# Mutating a minibinder against a Salmonella caspase family protein

The target is a caspase family protein from Salmonella enterica, possibly a single domain of it.

Target sequence: MRIALIVGINYYEHGGSLHGCVNDAHEVKAVLERHDGGAVNFDCRLLTGTGPTDRVNRGELKDQIEQLFKTDADIALFYFAGHGHIEATGALLQIVGGDKLIIPFC

Starting binder: MKKKIIIAFFNFHVFVDDDGGPDDKDEMPIRIIIINGKIKIDKPDKYDDDISPRKKMKKELKDIVDEEINQ

Backbone model:
Amino acid sequence: MRIALIVGINYYEHGGSLHGCVNDAHEVKAVLERHDGGAVNFDCRLLTGTGPTDRVNRGELKDQIEQLFKTDADIALFYFAGHGHIEATGALLQIVGGDKLIIPFC
Amino acid sequence: MKKKIIIAFFNFHVFVDDDGGPDDKDEMPIRIIIINGKIKIDKPDKYDDDISPRKKMKKELKDIVDEEINQ
């Protein structure tokens, strides 16, 4: 069993909106679900932030990432496109809805 | 117990300046790939002036996933 959580955020109320992240997330989902030469598929969950009425909630994203880690799977994949920052400690910060979310993938 | 493989891909769009504008262009997002807690790939190939970063990221993602599946 292979699972993926795929996140793409274009819309940011205060931090400057982006243009390609939602489309990138859709394309990543298409790549992971594809069967062109193989039978291997991912079960993909897609979260996108496209506008002021369609946002990725920080709490929801945190819960989905925790679920991704907890699910018994052979491969768990997380993809994020949006604003983010690398802390001096090496920590990876995702910007979600104007808030920072730190995920320890290391 | 079978080892679970955890892969994380990040495409971070870095602020150049606070007013530099996120629309400068996003041809050079910071790309970070983590496989089981190890950072592996964050650079494009040598002759990448004409290669779209999006196309390259999709190819890298597919290649990495295929490699881990076959191992």

All structures and binding effects here are predicted from modelled interfaces, and none is measured.

## I30W

Q: Binder I30, in strand 2, grazes target I86. How does I30W rate for predicted binding?

A: Neutral, most likely, so the starting design remains the incumbent, the best so far. Tryptophan finds no lasting contact with the target, so its extra bulk seems to go unused.

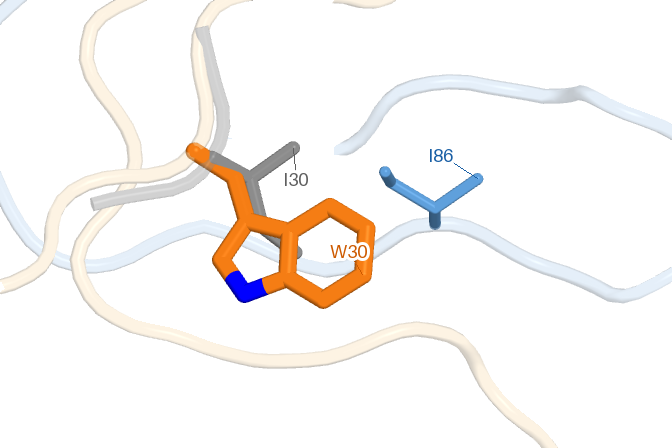
I30W beside target I86, with the old side chain gray, the new one orange and target residues blue. Throughout, dashed lines are the polar contacts of just the one model drawn; the text follows the consensus of the predictions, so the two can differ.

## K3P and V14S

Q: In the binder's loops, K3 brushes target D74 and V14 makes no stable contact. Do K3P and V14S tend to improve or spoil predicted binding?

A: They tend to improve it, and both are kept. P3 rests against target F69 and A76, while S14 just reaches H83. Binder K4 trades hydrogen bonds to the target's F69 and T71 backbone for backbone pairing with A73. Proline may help seat the start of strand 1, though neither mutation is tested alone.

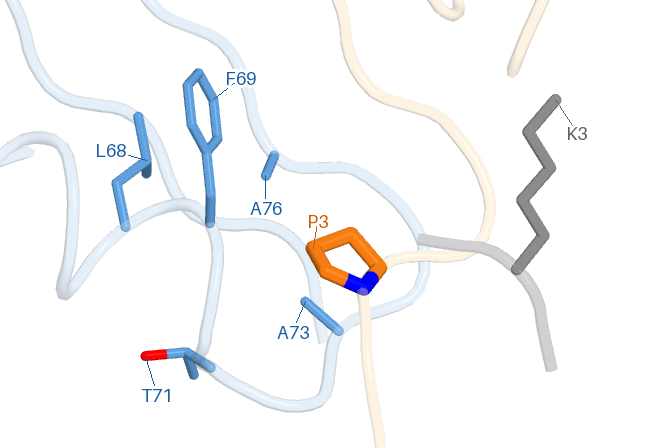
K3P near target F69, A73 and A76, with the old binder overlaid on the new pose.

## L61I

Q: L61, in the binder's helix, lies against target V28. Would L61I be expected to disrupt binding?

A: No, it enhances predicted binding and joins the incumbent. Isoleucine keeps V28 and adds target Y79. Branching closer to the backbone probably suits this hydrophobic space between the target's helix and sheet.

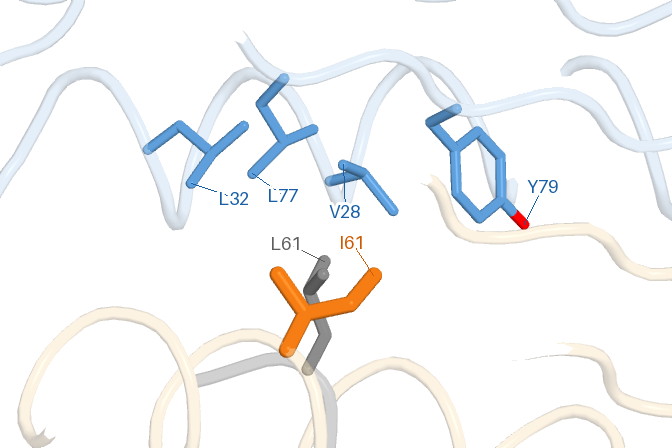
L61I among target V28, L32, L77 and Y79.

## I7L and F9H

Q: In binder strand 1, I7 touches target I75 and L77, F9 touches L77 and Y79, and both pair with the target's backbone. Is the I7L, F9H variant predicted to be affinity-enhancing, affinity-reducing or neutral?

A: Strongly affinity-reducing in the prediction, and it is dropped. The model cannot place the binder reliably, so there are no new contacts to read. Polar histidine may suit this greasy surface poorly, but this variant cannot separate the mutations.

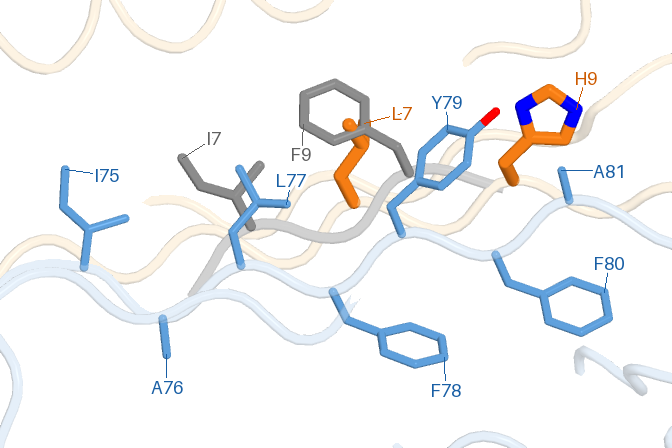
I7L and F9H near target I75, L77 and Y79, with the variant overlaid on the earlier design's pose.

## I5K and V16I

Q: Binder I5, in strand 1, lies on target I75 and pairs with the backbone of D74 and A76. Loop residue V16 has no lasting contact. How do I5K and V16I rate?

A: Beneficial, most likely, and both carry forward. K5 preserves the old contacts, I16 stays clear of the target, and binder V65 gains target L32. A positive charge near target D74 could help, but no salt bridge from K5 appears, and the contacts leave the predicted gain largely unexplained.

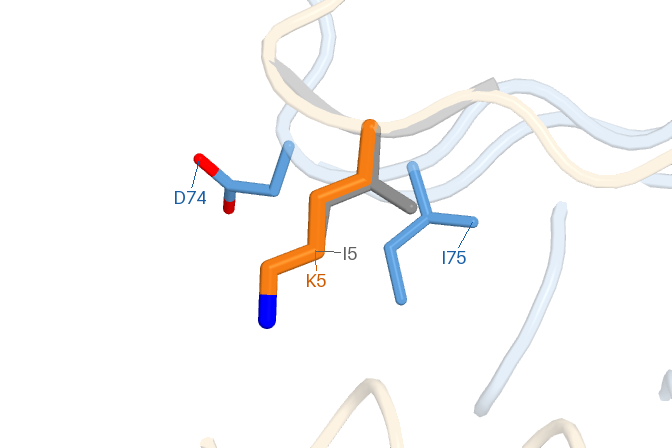
I5K beside target D74 and I75.

## D24S

Q: The binder's D24 sits in a loop with no steady hold on the target. Does D24S improve or spoil modelled binding?

A: It seems to do neither, and the incumbent stands. Serine is equally detached. Binder D19 picks up target L18 and H19 while binder K25 lets go of H19, a reshuffle with no apparent benefit.

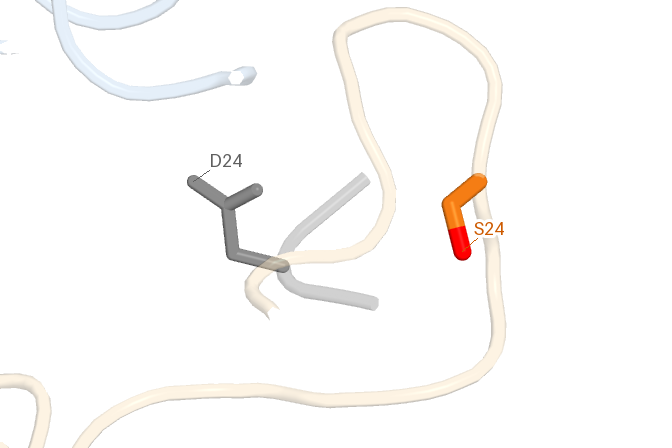
D24S, with the old binder overlaid on the new pose and no target residue close enough to draw.

## I7L

Q: Binder I7 still contacts target I75 and L77 and pairs with A76 and F78. Would I7L alone disrupt predicted binding?

A: No, modelled binding looks undisturbed, and the incumbent keeps I7. Leucine, similar in size and character, makes the same contacts. This points to F9H as the likely cause of the earlier collapse, although the incumbent has changed since.

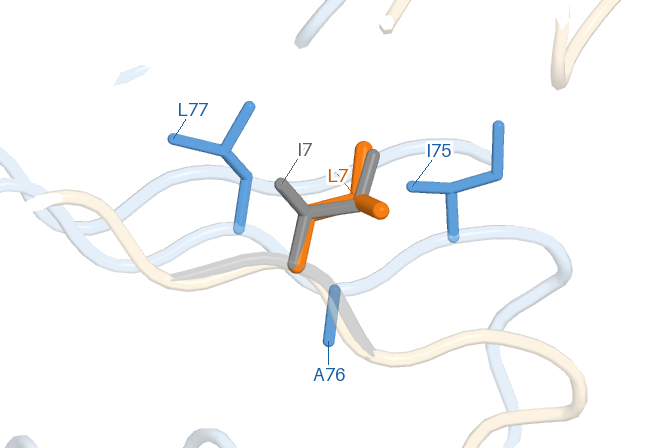
I7L against target I75, A76 and L77.

## K4I and F12M

Q: Binder loop residue K4 pairs with target A73 and forms a salt bridge with D74. F12, in strand 1, nestles among target F80, G84, H85, L92, L93 and Q94. How would you classify the predicted affinity change from K4I with F12M?

A: Affinity-reducing, by the model, so neither is kept. I4 retains the backbone pairing but cannot form the salt bridge. The slimmer M12 loses target L92, L93 and Q94. Either loss could account for the decline.

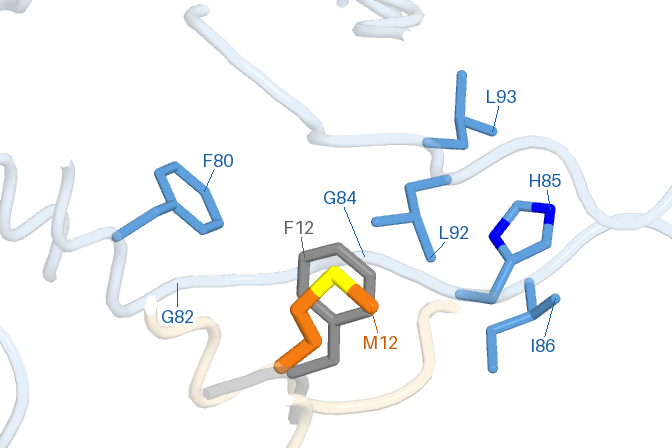
F12M among target F80, G84, H85, L92 and L93.

## K4Y and F9P

Q: Binder K4 has its salt bridge to target D74, while F9 covers target L77 and Y79 and pairs with F78 and F80. How do K4Y and F9P rate?

A: Very harmful, most likely, and the incumbent stays. No trustworthy complex emerges. Proline lacks the backbone NH needed for strand pairing, making F9P a natural suspect, though tyrosine also removes the charge at position 4.

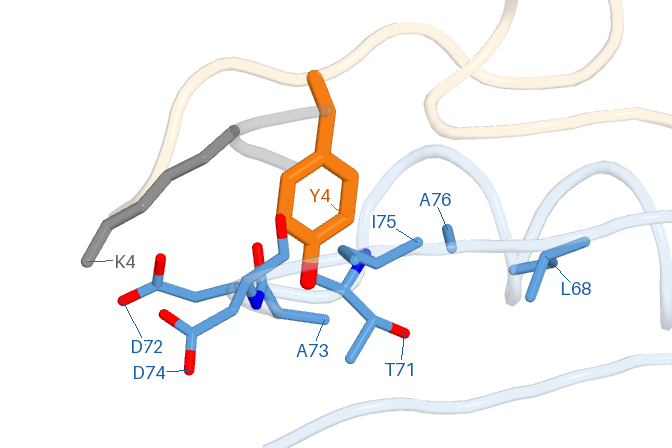
K4Y near target D72, A73 and D74, with the variant overlaid on the earlier design's pose.

## F10I and K58L

Q: F10, in binder strand 1, touches target F78 and L92. K58, in the binder's helix, touches target V31 and forms a salt bridge with E27. Do F10I and K58L improve or spoil predicted binding?

A: They tend to improve it, and this variant becomes the incumbent. I10 keeps F78 and exchanges L92 for target I103 and F105. L58 gives up the salt bridge but lies across target E27, V28 and V31. Isoleucine favors strands and leucine suits a valine-rich surface, so either may contribute.

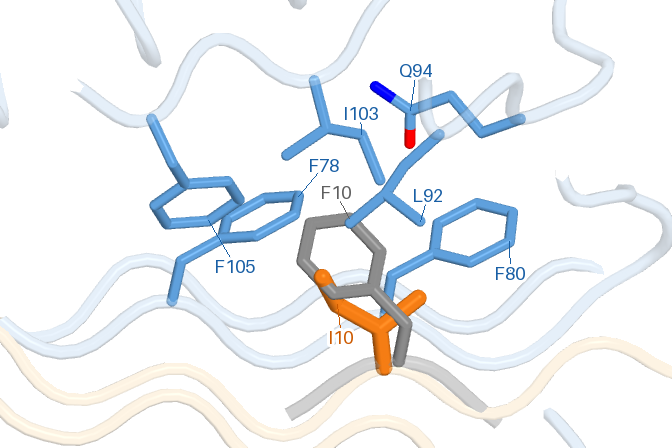
F10I among target F78, L92, I103 and F105.

## A8F and F12S

Q: In binder strand 1, A8 skims target F78 and F105, while F12 fills a pocket that includes target F80, H85, I86, L92 and I103. Would A8F with F12S be expected to disrupt binding?

A: Yes, predicted binding suffers, and both are discarded. F8 gains packing against target F69, F78 and I103, but S12 only touches G84 and hydrogen-bonds to Q94. Emptying the pocket plausibly outweighs the new contacts, although a cost from F8 cannot be excluded.

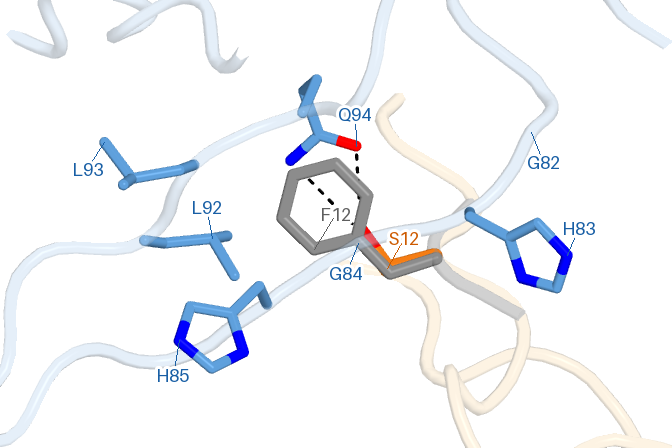
F12S near target G84, H85, L92 and Q94.

## I6V and A8K

Q: Binder I6, in strand 1, leans on target F69, and A8 has only glancing contact with F78 and F105. Is the I6V, A8K variant predicted to enhance affinity, reduce it or be neutral?

A: Neutral in the prediction, so neither is adopted. V6 keeps F69. K8 also reaches F69 and hydrogen-bonds to the backbone of target P104, F105 and C106. Binder I10 loses target F78, which may offset these additions.

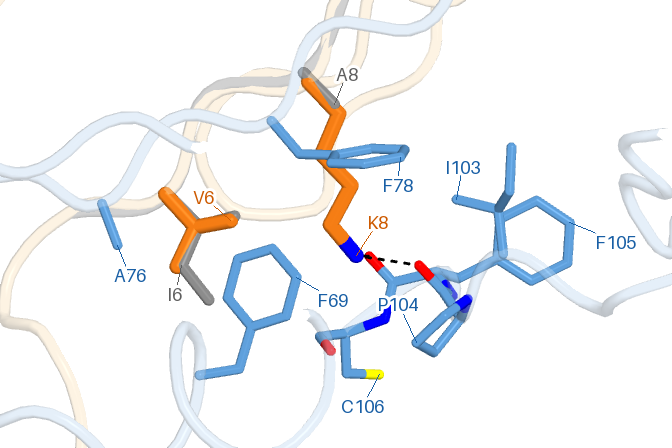
I6V and A8K near target F69, P104, F105 and C106.

## A8K and D18K

Q: Binder A8 lightly meets target F78 and F105, and loop residue D18 has no stable partner on the target. How do A8K and D18K rate?

A: Neutral, most likely, leaving the incumbent unchanged. K8 repeats its hydrogen bonds to the target's chain end, binder I10 again loses target F78, and K18 stays unengaged. Hydrogen bonds this exposed may offer little over those with water.

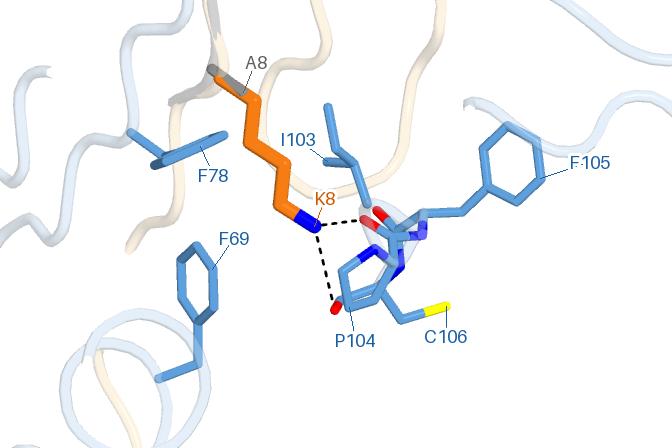
A8K near target F69, F78, P104, F105 and C106.

## D18K and D26E

Q: Binder loop residues D18 and D26 both lack persistent target contacts. Do D18K and D26E improve or spoil computed binding?

A: They seem to do neither and are set aside. Neither new side chain engages the target, and a new contact between binder F15 and target G16 makes no evident difference.

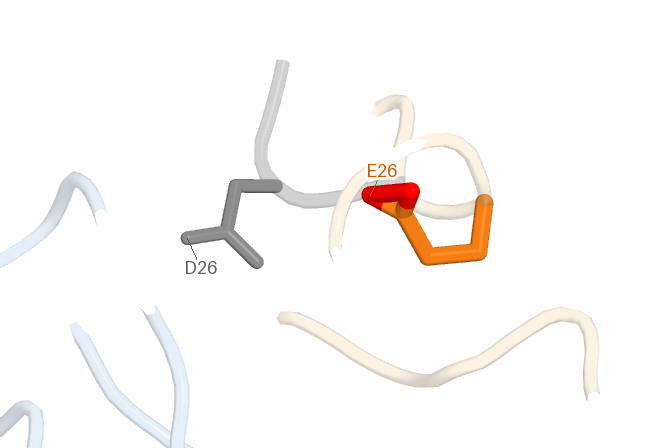
D26E, with the old binder overlaid on the new pose and no target residue near enough to show.

## D18K

Q: The incumbent's D18 remains free of the target. Would D18K by itself disrupt predicted binding?

A: No, modelled binding looks undisturbed, and D18 stays. Lysine finds no partner either, which is probably why reversing the charge matters so little.

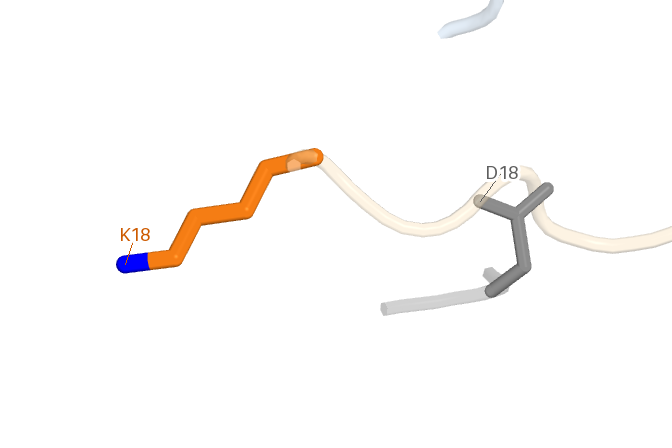
D18K, with the old binder overlaid on the new pose and no target residue within drawing range.

## F12W and I69L

Q: Binder F12 occupies its pocket between target F80, H85, L92 and I103, and I69, in the binder's helix, touches target R2. How would you classify the predicted affinity change from F12W with I69L?

A: Affinity-reducing, as computed, and the incumbent holds. W12 reaches target A91 and hydrogen-bonds to the L92 backbone, but loses packing on L92, L93, Q94 and I103. L69 keeps R2 and adds target I75. The larger ring may fit the pocket less well, though I69L could share the blame.

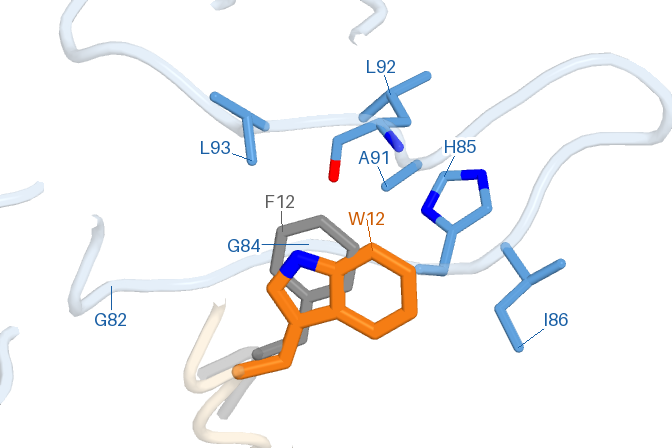
F12W among target H85, I86, A91, L92 and L93.

## I6V and I7Y

Q: Binder I6 rests on target F69, and I7 on target I75 and L77. How do I6V and I7Y rate?

A: Very harmful, most likely, and both are dropped. Each keeps its contacts, while binder K5 loses target I75 and binder N11 loses a hydrogen bond to target F80. These shifts hardly explain so large a predicted fall. Since I6V was tolerated alongside A8K, the likelier cause is a bulky tyrosine where isoleucine and leucine both fit.

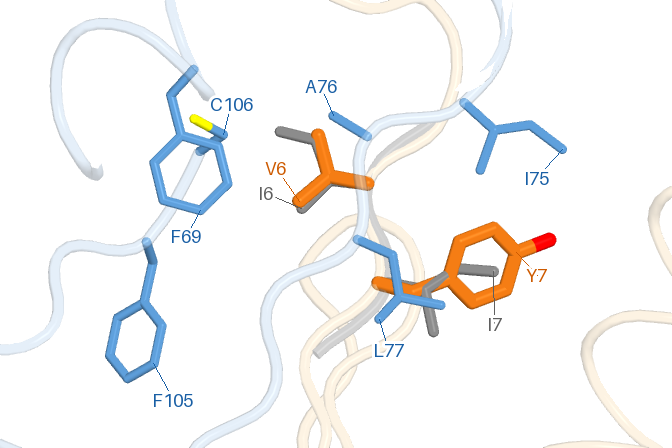
I6V and I7Y near target F69, I75 and L77.

## M1N and S14T

Q: In the binder's loops, M1 touches target D72 and S14 grazes target H83. Do M1N and S14T improve or spoil predicted binding?

A: They seem to do neither, so the incumbent is retained. N1 keeps D72, and T14 brushes target G84 instead of H83. Both appear too peripheral for these changes to matter.

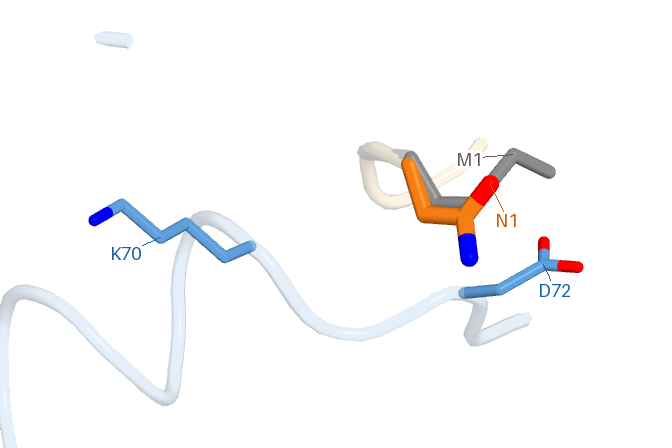
M1N near target K70 and D72.

## The final design

The best design carries K3P, I5K, F10I, S14 from V14S, V16I, K58L and L61I. It is predicted to bind far better than the start, with a confidently modelled interface.

Final binder: MKPKKIIAFINFHSFIDDDGGPDDKDEMPIRIIIINGKIKIDKPDKYDDDISPRKKMLKEIKDIVDEEINQ

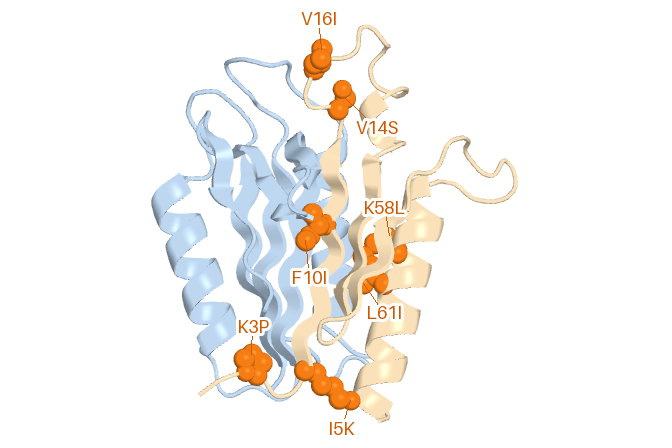
The final complex, with the target pale blue, the binder pale orange and side chains that differ from the start as orange spheres.

## What this target wants

The predictions favor a binder that extends the target's sheet, with binder residues 4, 5, 7, 9, 11 and 13 pairing along the target backbone from A73 to G82. They favor isoleucine or leucine at binder position 7, against target I75 and L77, and phenylalanine at 9, against L77 and Y79. On the strand's other face, they favor phenylalanine at 12, in the pocket around target F80 and L92.

The binder's helix supplies a further hydrophobic patch. I61, bridging target V28 and Y79, is the only predicted gain traced to a single mutation. L58 on target V28 and V31, I10 on F78 and F105, and P3 on F69 each arrive in improved pairs. Lysine at binder position 4, opposite target D74, looks worth keeping.

The predictions argue against histidine or proline at binder position 9, tyrosine at 7, and methionine, serine or tryptophan at 12, though each comes with a second mutation. They show little return from lysine at 8 or from the changes tried at binder positions 1, 18, 24, 26 and 30.